Researcher: The target is subunit epsilon of the CO dehydrogenase/acetyl-CoA synthase complex from a Candidatus Bathyarchaeota archaeon: MPTTQKTCLGSIIEVVDVAVTPWQLGNIFGPRVAIQVKGDAAGRMIKNAKHPLLVAGGNVLKEFVGDKLYIEFIVELLKARDMPLIATGASYKDFADRGLSPVQIMNAVEVVDRLRDSDWSVDGKGPHDLVVFAGLSYQYLSQLLSCIKHFATHLRTLCLDRYYHPNADLSFPNLTEDQWMENLKLLLDNARLR

The starting design is an 85-residue minibinder: MEEFRRWLKRKAEELKENVRNAPDYEEKKEFVITFIDELFYEADKLGVDVMVAYRIARLVTDKFLEGSKADLDEELRRILDEAEN

Predicted structure:
């Protein structure tokens, strides 16, 4: 059965239902999956990217990193490493209340649509080379990352969420709550510009 | 870049040996993740472009965890040669 990807920007990609493109153990073919990293490497990726973009969804108001809401970590990250913030869904006001200036774009699908243009940037300061995602629902983000992987060879994606996202370029492995807190602390320490 | 090339050659050989001796996939994965952590640290320390570190991490992941048949040493050399141009 052919698989049609129809959730991203109205694009439809007909995928022949081959039982495989013949990727098997020992072969080189197959979908490329995210590199699994720890917080140190993820933090250095953020620090040294030339024009990173952070996209935050509503789960930053629902998930906890240790005893603090996930949004509190995102705020600390932005203090350590300034970058544009797009707040999607319900999180816009909560970021604004914490003194940040998020760019409110209607939803993450629109962000992904704009990323198809390799010259686009949210602040007009040149194209983004790294897009960091935090706090979107797993299935929704997985679909968005699949679309980006298909058309956005000019940028890399990084997920901060606790669960492995194979459609990203870089992701944490599946982490326990304690491991996630530890990795986000390492990330923060290594993302800091000064 | 010469210091980074020497570091990378040594660490890649260590990784090959560790992965060869690893008893299962999970231990191979842990060696690869540890190598990647050290790679990003060393690249940052020596001023190597973070996207070069990403490409090396991609190559190593594909080679040791995803079944790529690529010649690791040849591909590492190619990545570094391209980075110098």
């Amino acid at each position: 059965m052919p698989t049609t990807q129809k959730t991203c920007l109205g694009s439809i990609i007909e995928v022949v239902d081959v039982a495989v493109t013949p990727w098997q153990l020992g072969n080189i073919f197959g979908p490329r999956v995210a590199i699994q990293v720890k917080g140190d490497a993820a933090g250095r990726m953020i620090k040294n990217a030339k024009h990173p973009l952070l996209v935050a969804g509503g789960n930053v108001l629902k998930e906890f990193v240790g005893d603090k809401l996930y949004i509190e970590f995102i705020v600390e990250l932005l203090k350590a490493r300034d970058m544009p913030l797009i707040a999607t869904g319900a999180s816009y006001k909560d970021f604004a209340d914490r003194g940040l200036s998020p760019v409110q774009i209607m939803n993450a699908v629109e962000v992904v649509d704009r990323l198809r243009d390799s010259d686009w940037s949210v602040d007009g300061k040149g194209p983004h080379d790294l897009v960091v995602f935090a706090g979107l629902s797993y299935q929704y983000l997985s679909q968005l990352l699949s679309c980006i992987k298909h058309f956005a060879t000019h940028l890399r994606t990084l997920c901060l969420d606790r669960y492995y996202h194979p459609n990203a370029d870089l992701s944490f492995p599946n982490l326990t709550e304690d491991q996630w807190m530890e990795n986000l602390k390492l990330l923060l320490d290594n993302a800091r510009l000064r | 870049m010469e210091e980074f090339r020497r570091w990378l050659k040594r660490k890649a050989e260590e990784l090959k040996e560790n992965v060869r001796n690893a008893p299962d996939y999970e231990e191979k994965k842990e060696f690869v993740i540890t190598f990647i952590d050290e790679l990003f640290y060393e690249a940052d320390k020596l001023g190597v472009d973070v996207m070069v570190a990403y490409r090396i991490a991609r190559l190593v992941t594909d080679k040791f965890l995803e079944g790529s048949k690529a010649d690791l040493d040849e591909e590492l050399r190619r990545i570094l040669d391209e980075a110098e141009n």

Where does it sit?

Modeller: Every structure and binding outcome here is computed, not measured in an experiment. The binder's second and third helices cover the target's hydrophobic I35, A41, M45 and L170, among charged neighbours including R32, K38, D40, R44, K47, R156 and D169. Each step mutates the binder, starting from the best design so far, and is judged against it.

Researcher: What does Y54->Q + S68->P do?

Modeller: Y54, in helix 3, lies against target I35, R156 and L170 and hydrogen-bonds to D169; loop residue S68 has no stable contact. The pair is predicted to bind far worse. No reliable pose emerges. Losing the aromatic ring is a plausible cause, though proline may contribute.

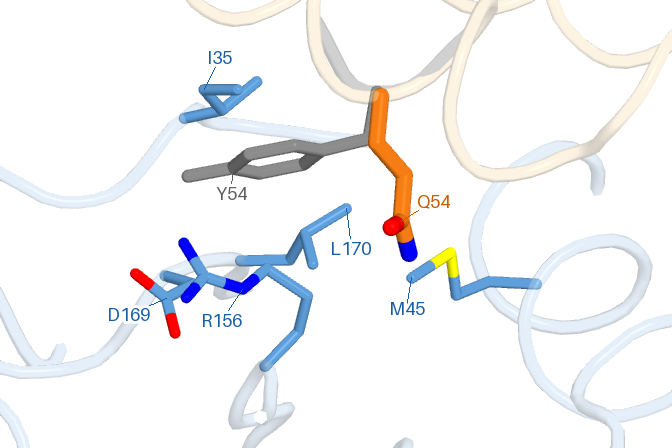
Y54->Q overlaid on the earlier pose near target I35, R156 and D169, with the old side chain gray, the new orange and target residues blue. These views use one predicted model apiece and draw its polar contacts as dashes; the text goes by what most predictions agree on, which may be fewer bonds.

Researcher: And G67->N + A70->W?

Modeller: Both are loop positions: G67 grazes target G26, and A70 has no lasting partner. Predicted affinity falls sharply. Neither new residue engages the target, although binder I36 and T61 gain contact with target I35. The contacts don't explain the loss.

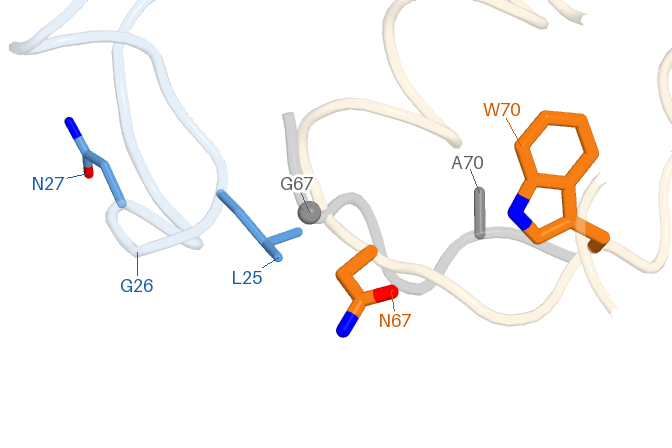
G67->N + A70->W, shown with target L25, G26 and N27.

Researcher: What about F40->L?

Modeller: F40, in helix 2, rests against target A41, R44 and M45. The variant is a much poorer predicted binder. Leucine reaches the same residues, while binder A57 loses target I35 and binder D49 gains a salt bridge to target K50. The broader ring probably fills this surface better.

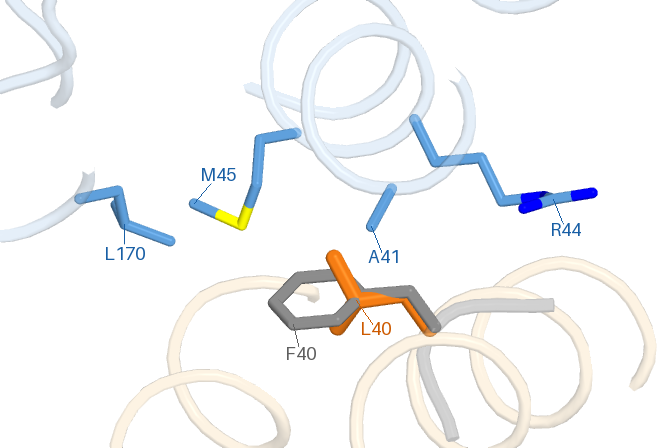
F40->L beside target A41, R44 and M45.

Researcher: How does F40->V + R58->Q fare?

Modeller: Besides that ring, this replaces R58 in helix 3, which touches target R32 and I35 and hydrogen-bonds to the backbone of V33. It is expected to hurt badly. The binder's placement becomes uncertain, perhaps because both replacements are too short to preserve the packing.

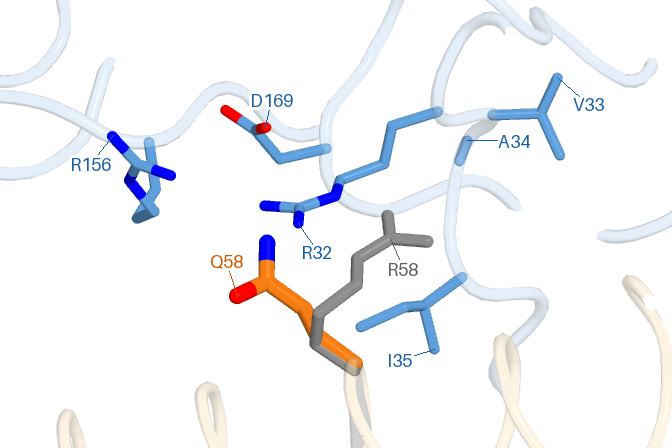
R58->Q overlaid on the earlier pose near target R32, V33 and I35.

Researcher: And R58->M alone?

Modeller: R58 makes its backbone hydrogen bond despite lying near another positive charge, target R32. Methionine is predicted to weaken binding greatly, and leaves no dependable pose. Its side chain cannot donate a hydrogen bond, so arginine's interactions seem to outweigh any repulsion.

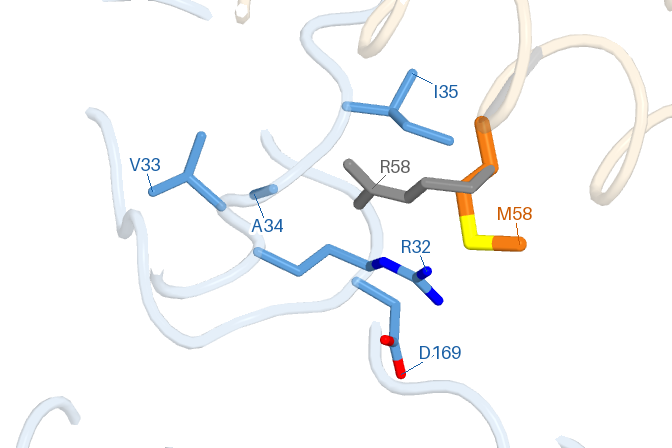
R58->M superimposed on the earlier pose beside target R32, V33 and I35.

Researcher: What happens with K29->T + S68->P?

Modeller: K29, in helix 2, only brushes target Q36, and S68 has no regular partner. Predicted affinity drops steeply. Neither replacement holds a contact, but the binder shifts: its F40, D44 and M51 lose interactions with target R44, N48 and M45, respectively. Proline might distort the loop, though its effect isn't isolated.

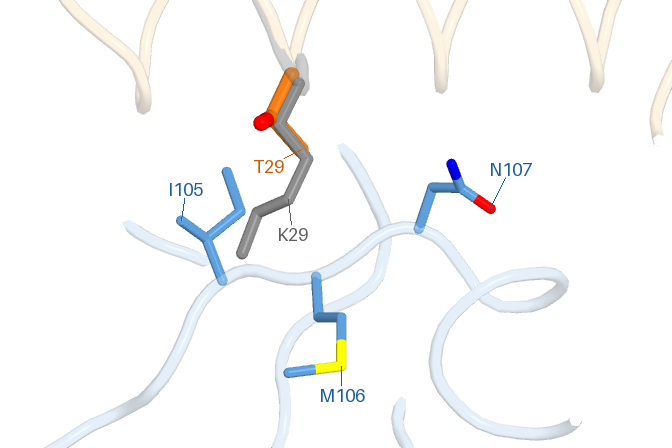
K29->T with target I105, M106 and N107, the old binder overlaid on the new pose.

Researcher: What of F40->L + Y54->L?

Modeller: F40 covers target A41, R44 and M45, and Y54 spans target I35 to D169. The result is a far poorer predicted binder. In a shifted pose, L40 keeps only target A41, L54 makes glancing contacts, and binder D44 loses its salt bridges. Hydrophobicity without the rings' shape appears insufficient.

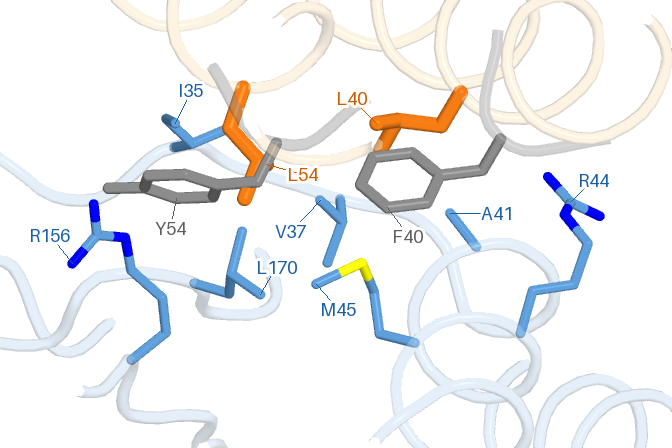
F40->L + Y54->L among target I35, A41, M45 and R156.

Researcher: And R58->Y + K69->L?

Modeller: R58 bonds to the backbone of target V33, whereas loop residue K69 has no persistent contact. This variant is predicted to bind much worse and cannot be placed reliably. As with glutamine and methionine, tyrosine may fail to reproduce arginine's flexible reach and hydrogen bonding.

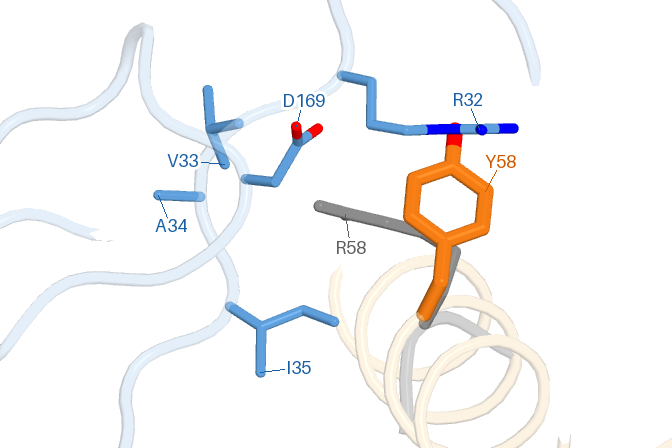
R58->Y overlaid on the earlier pose by target R32, V33 and I35.

Researcher: What does M51->A + Y54->F give?

Modeller: M51, in helix 3, nestles against target M45, D129 and R156, and Y54 hydrogen-bonds to target D169. Predicted binding is much weaker, with no trustworthy pose. The ring survives, so the missing hydroxyl, the lost methionine bulk or both could be responsible.

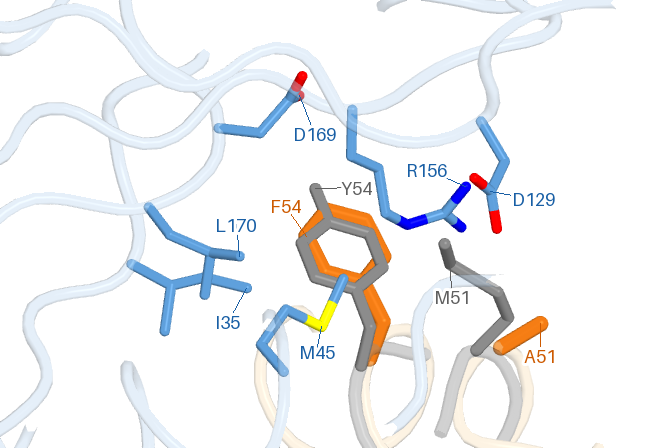
M51->A + Y54->F with target M45, D129, R156 and D169.

Researcher: What about T34->E + I36->V?

Modeller: Both sit in helix 2. T34 skims target K38, and I36 lightly meets target I35, Q36, V37 and A41. Predicted affinity rises, making this the best design so far, and both mutations carry forward. E34 forms a salt bridge with target K38, and V36 settles against target I35. Charge pairing, a neater fit or both may account for the gain.

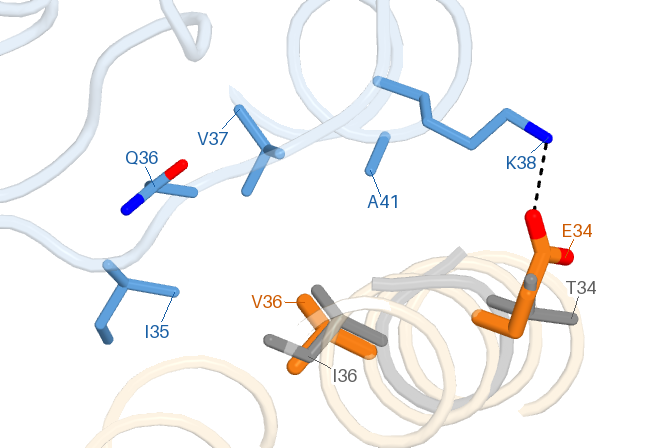
T34->E + I36->V beside target I35, Q36 and K38.

Researcher: And E26->N?

Modeller: E26, in helix 2, has no stable target contact. The mutation is expected to hurt. Asparagine makes none either, so contacts offer no explanation, though it is generally less suited to helices.

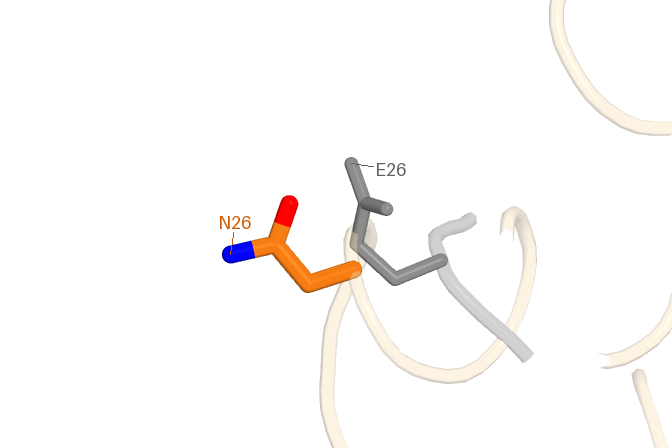
E26->N, with no target residue close enough to draw.

Researcher: How does E34->V fare?

Modeller: E34 pairs with target K38. With valine, the design is predicted to bind far worse. V34 holds no contact, which suggests the salt bridge matters, although valine's weaker helix preference could contribute.

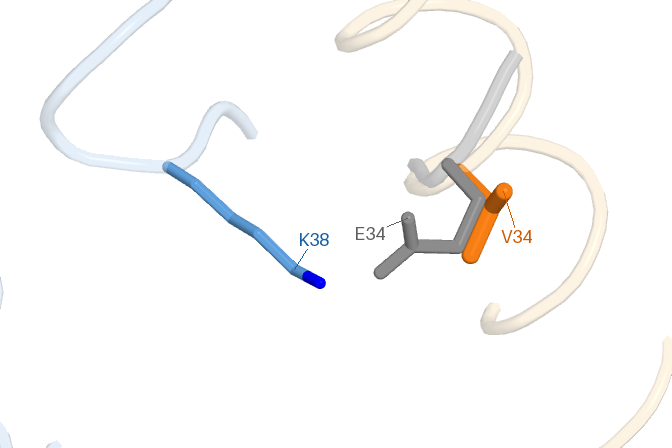
E34->V next to target K38.

Researcher: What about D44->Q + E66->W?

Modeller: D44, in helix 2, forms salt bridges with target R44 and K47 and a hydrogen bond with N48; loop residue E66 leans on target V33. Together the mutations are predicted to weaken binding severely. The pose is unresolved. Neutral glutamine cannot keep those salt bridges, but bulky tryptophan might also interfere.

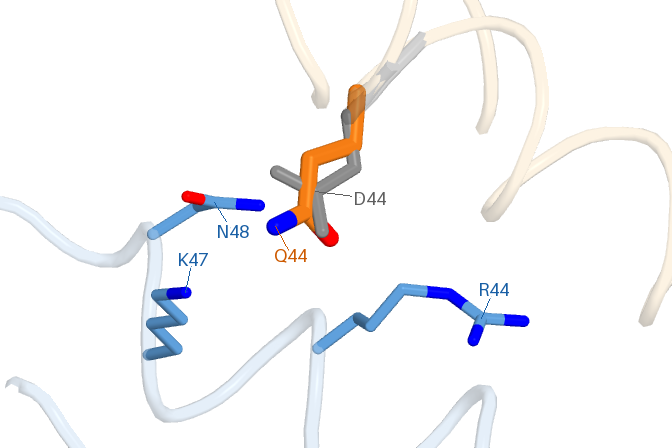
D44->Q near target R44, K47 and N48.

Researcher: And F40->L + Y54->N?

Modeller: The two rings still cover the patches around target M45 and I35. Predicted affinity falls a long way. The binder moves, L40 retaining only target A41 and N54 only target R156, while binder R58 loses its packing against target R32. Again, smaller side chains seem unable to seat the helices.

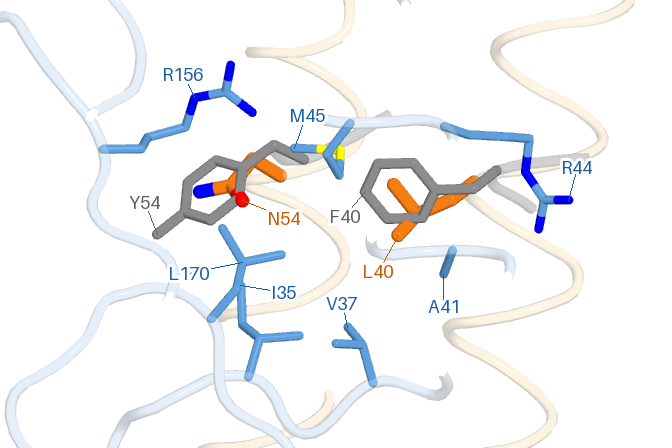
F40->L + Y54->N among target I35, A41, M45 and R156.

Researcher: What does I33->L + D37->E do?

Modeller: In helix 2, I33 contacts target Q36 and K38, while D37 touches target K38 and lies near the like-charged D40. This is a poorer predicted binder. L33 keeps only target Q36, and E37 remains by target K38 and D40. Binder K29 gains a hydrogen bond to target Q36, but the binder's E34 loses its salt bridge and its V36 and A57 lose target I35. Either change in shape could disturb the packing, and the charge conflict persists.

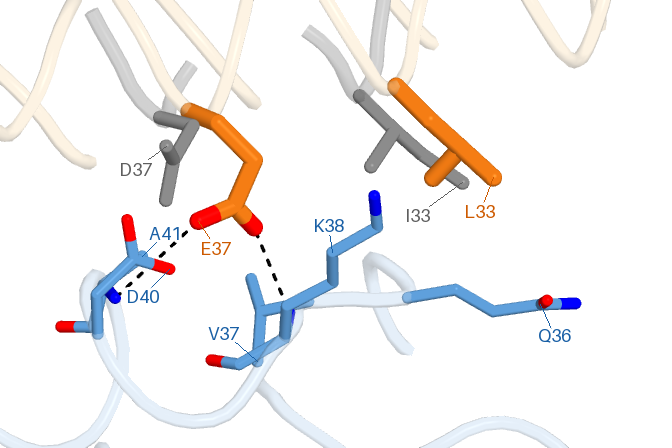
I33->L + D37->E beside target Q36, K38 and D40.

Researcher: And D37->S?

Modeller: D37, as before, sits against target K38 and close to target D40. Serine is predicted to strengthen binding and is kept. S37 hydrogen-bonds to target D40, probably replacing repulsion between two acids with a favorable polar contact.

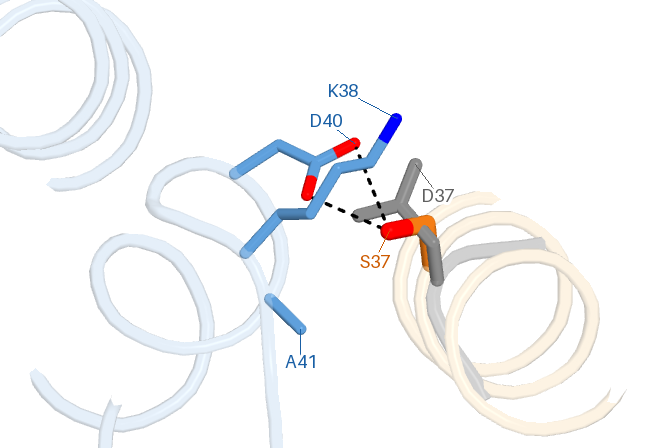
D37->S with target K38, D40 and A41.

Researcher: Which design is best overall?

Modeller: The one carrying T34->E + I36->V + D37->S. It is predicted to bind far better than the starting design, with a confidently modelled interface: MEEFRRWLKRKAEELKENVRNAPDYEEKKEFVIEFVSELFYEADKLGVDVMVAYRIARLVTDKFLEGSKADLDEELRRILDEAEN

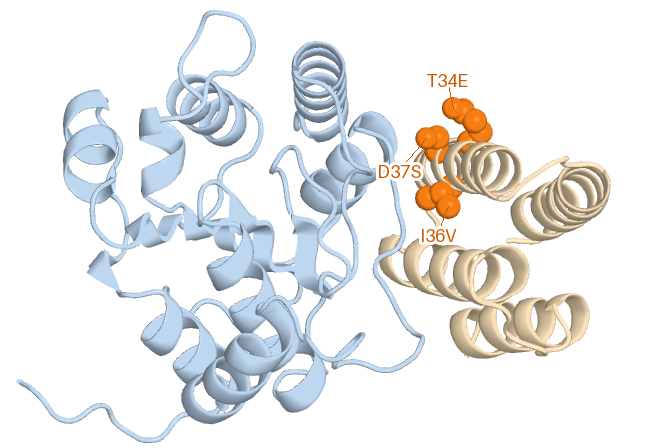
The final complex, with the target pale blue, the binder pale orange and the side chains from T34->E + I36->V + D37->S as orange spheres.

Researcher: So what does this target want from a binder?

Modeller: The predictions favor an aromatic F40 against target A41, R44 and M45, and a long hydrogen-bond donor, R58, reaching the backbone of target V33. Single mutations support both. They also favor keeping Y54 for its ring and its bond to target D169, a sizeable hydrophobic M51 by target M45, and an acidic D44 facing target R44 and K47, although that evidence comes from paired mutations.

Along helix 2, they favor an acid at binder position 34 for target K38, and a small neutral hydrogen-bond donor at 37 for target D40. Branched hydrophobic I33 and V36 accompany these, with their separate contributions unknown. The things to avoid are shrinking the aromatics, placing an acid beside target D40, and removing R58 merely because a like charge is near. Positions with little target contact also need care, since mutations there, in loops and helix alike, come with weaker predicted binding.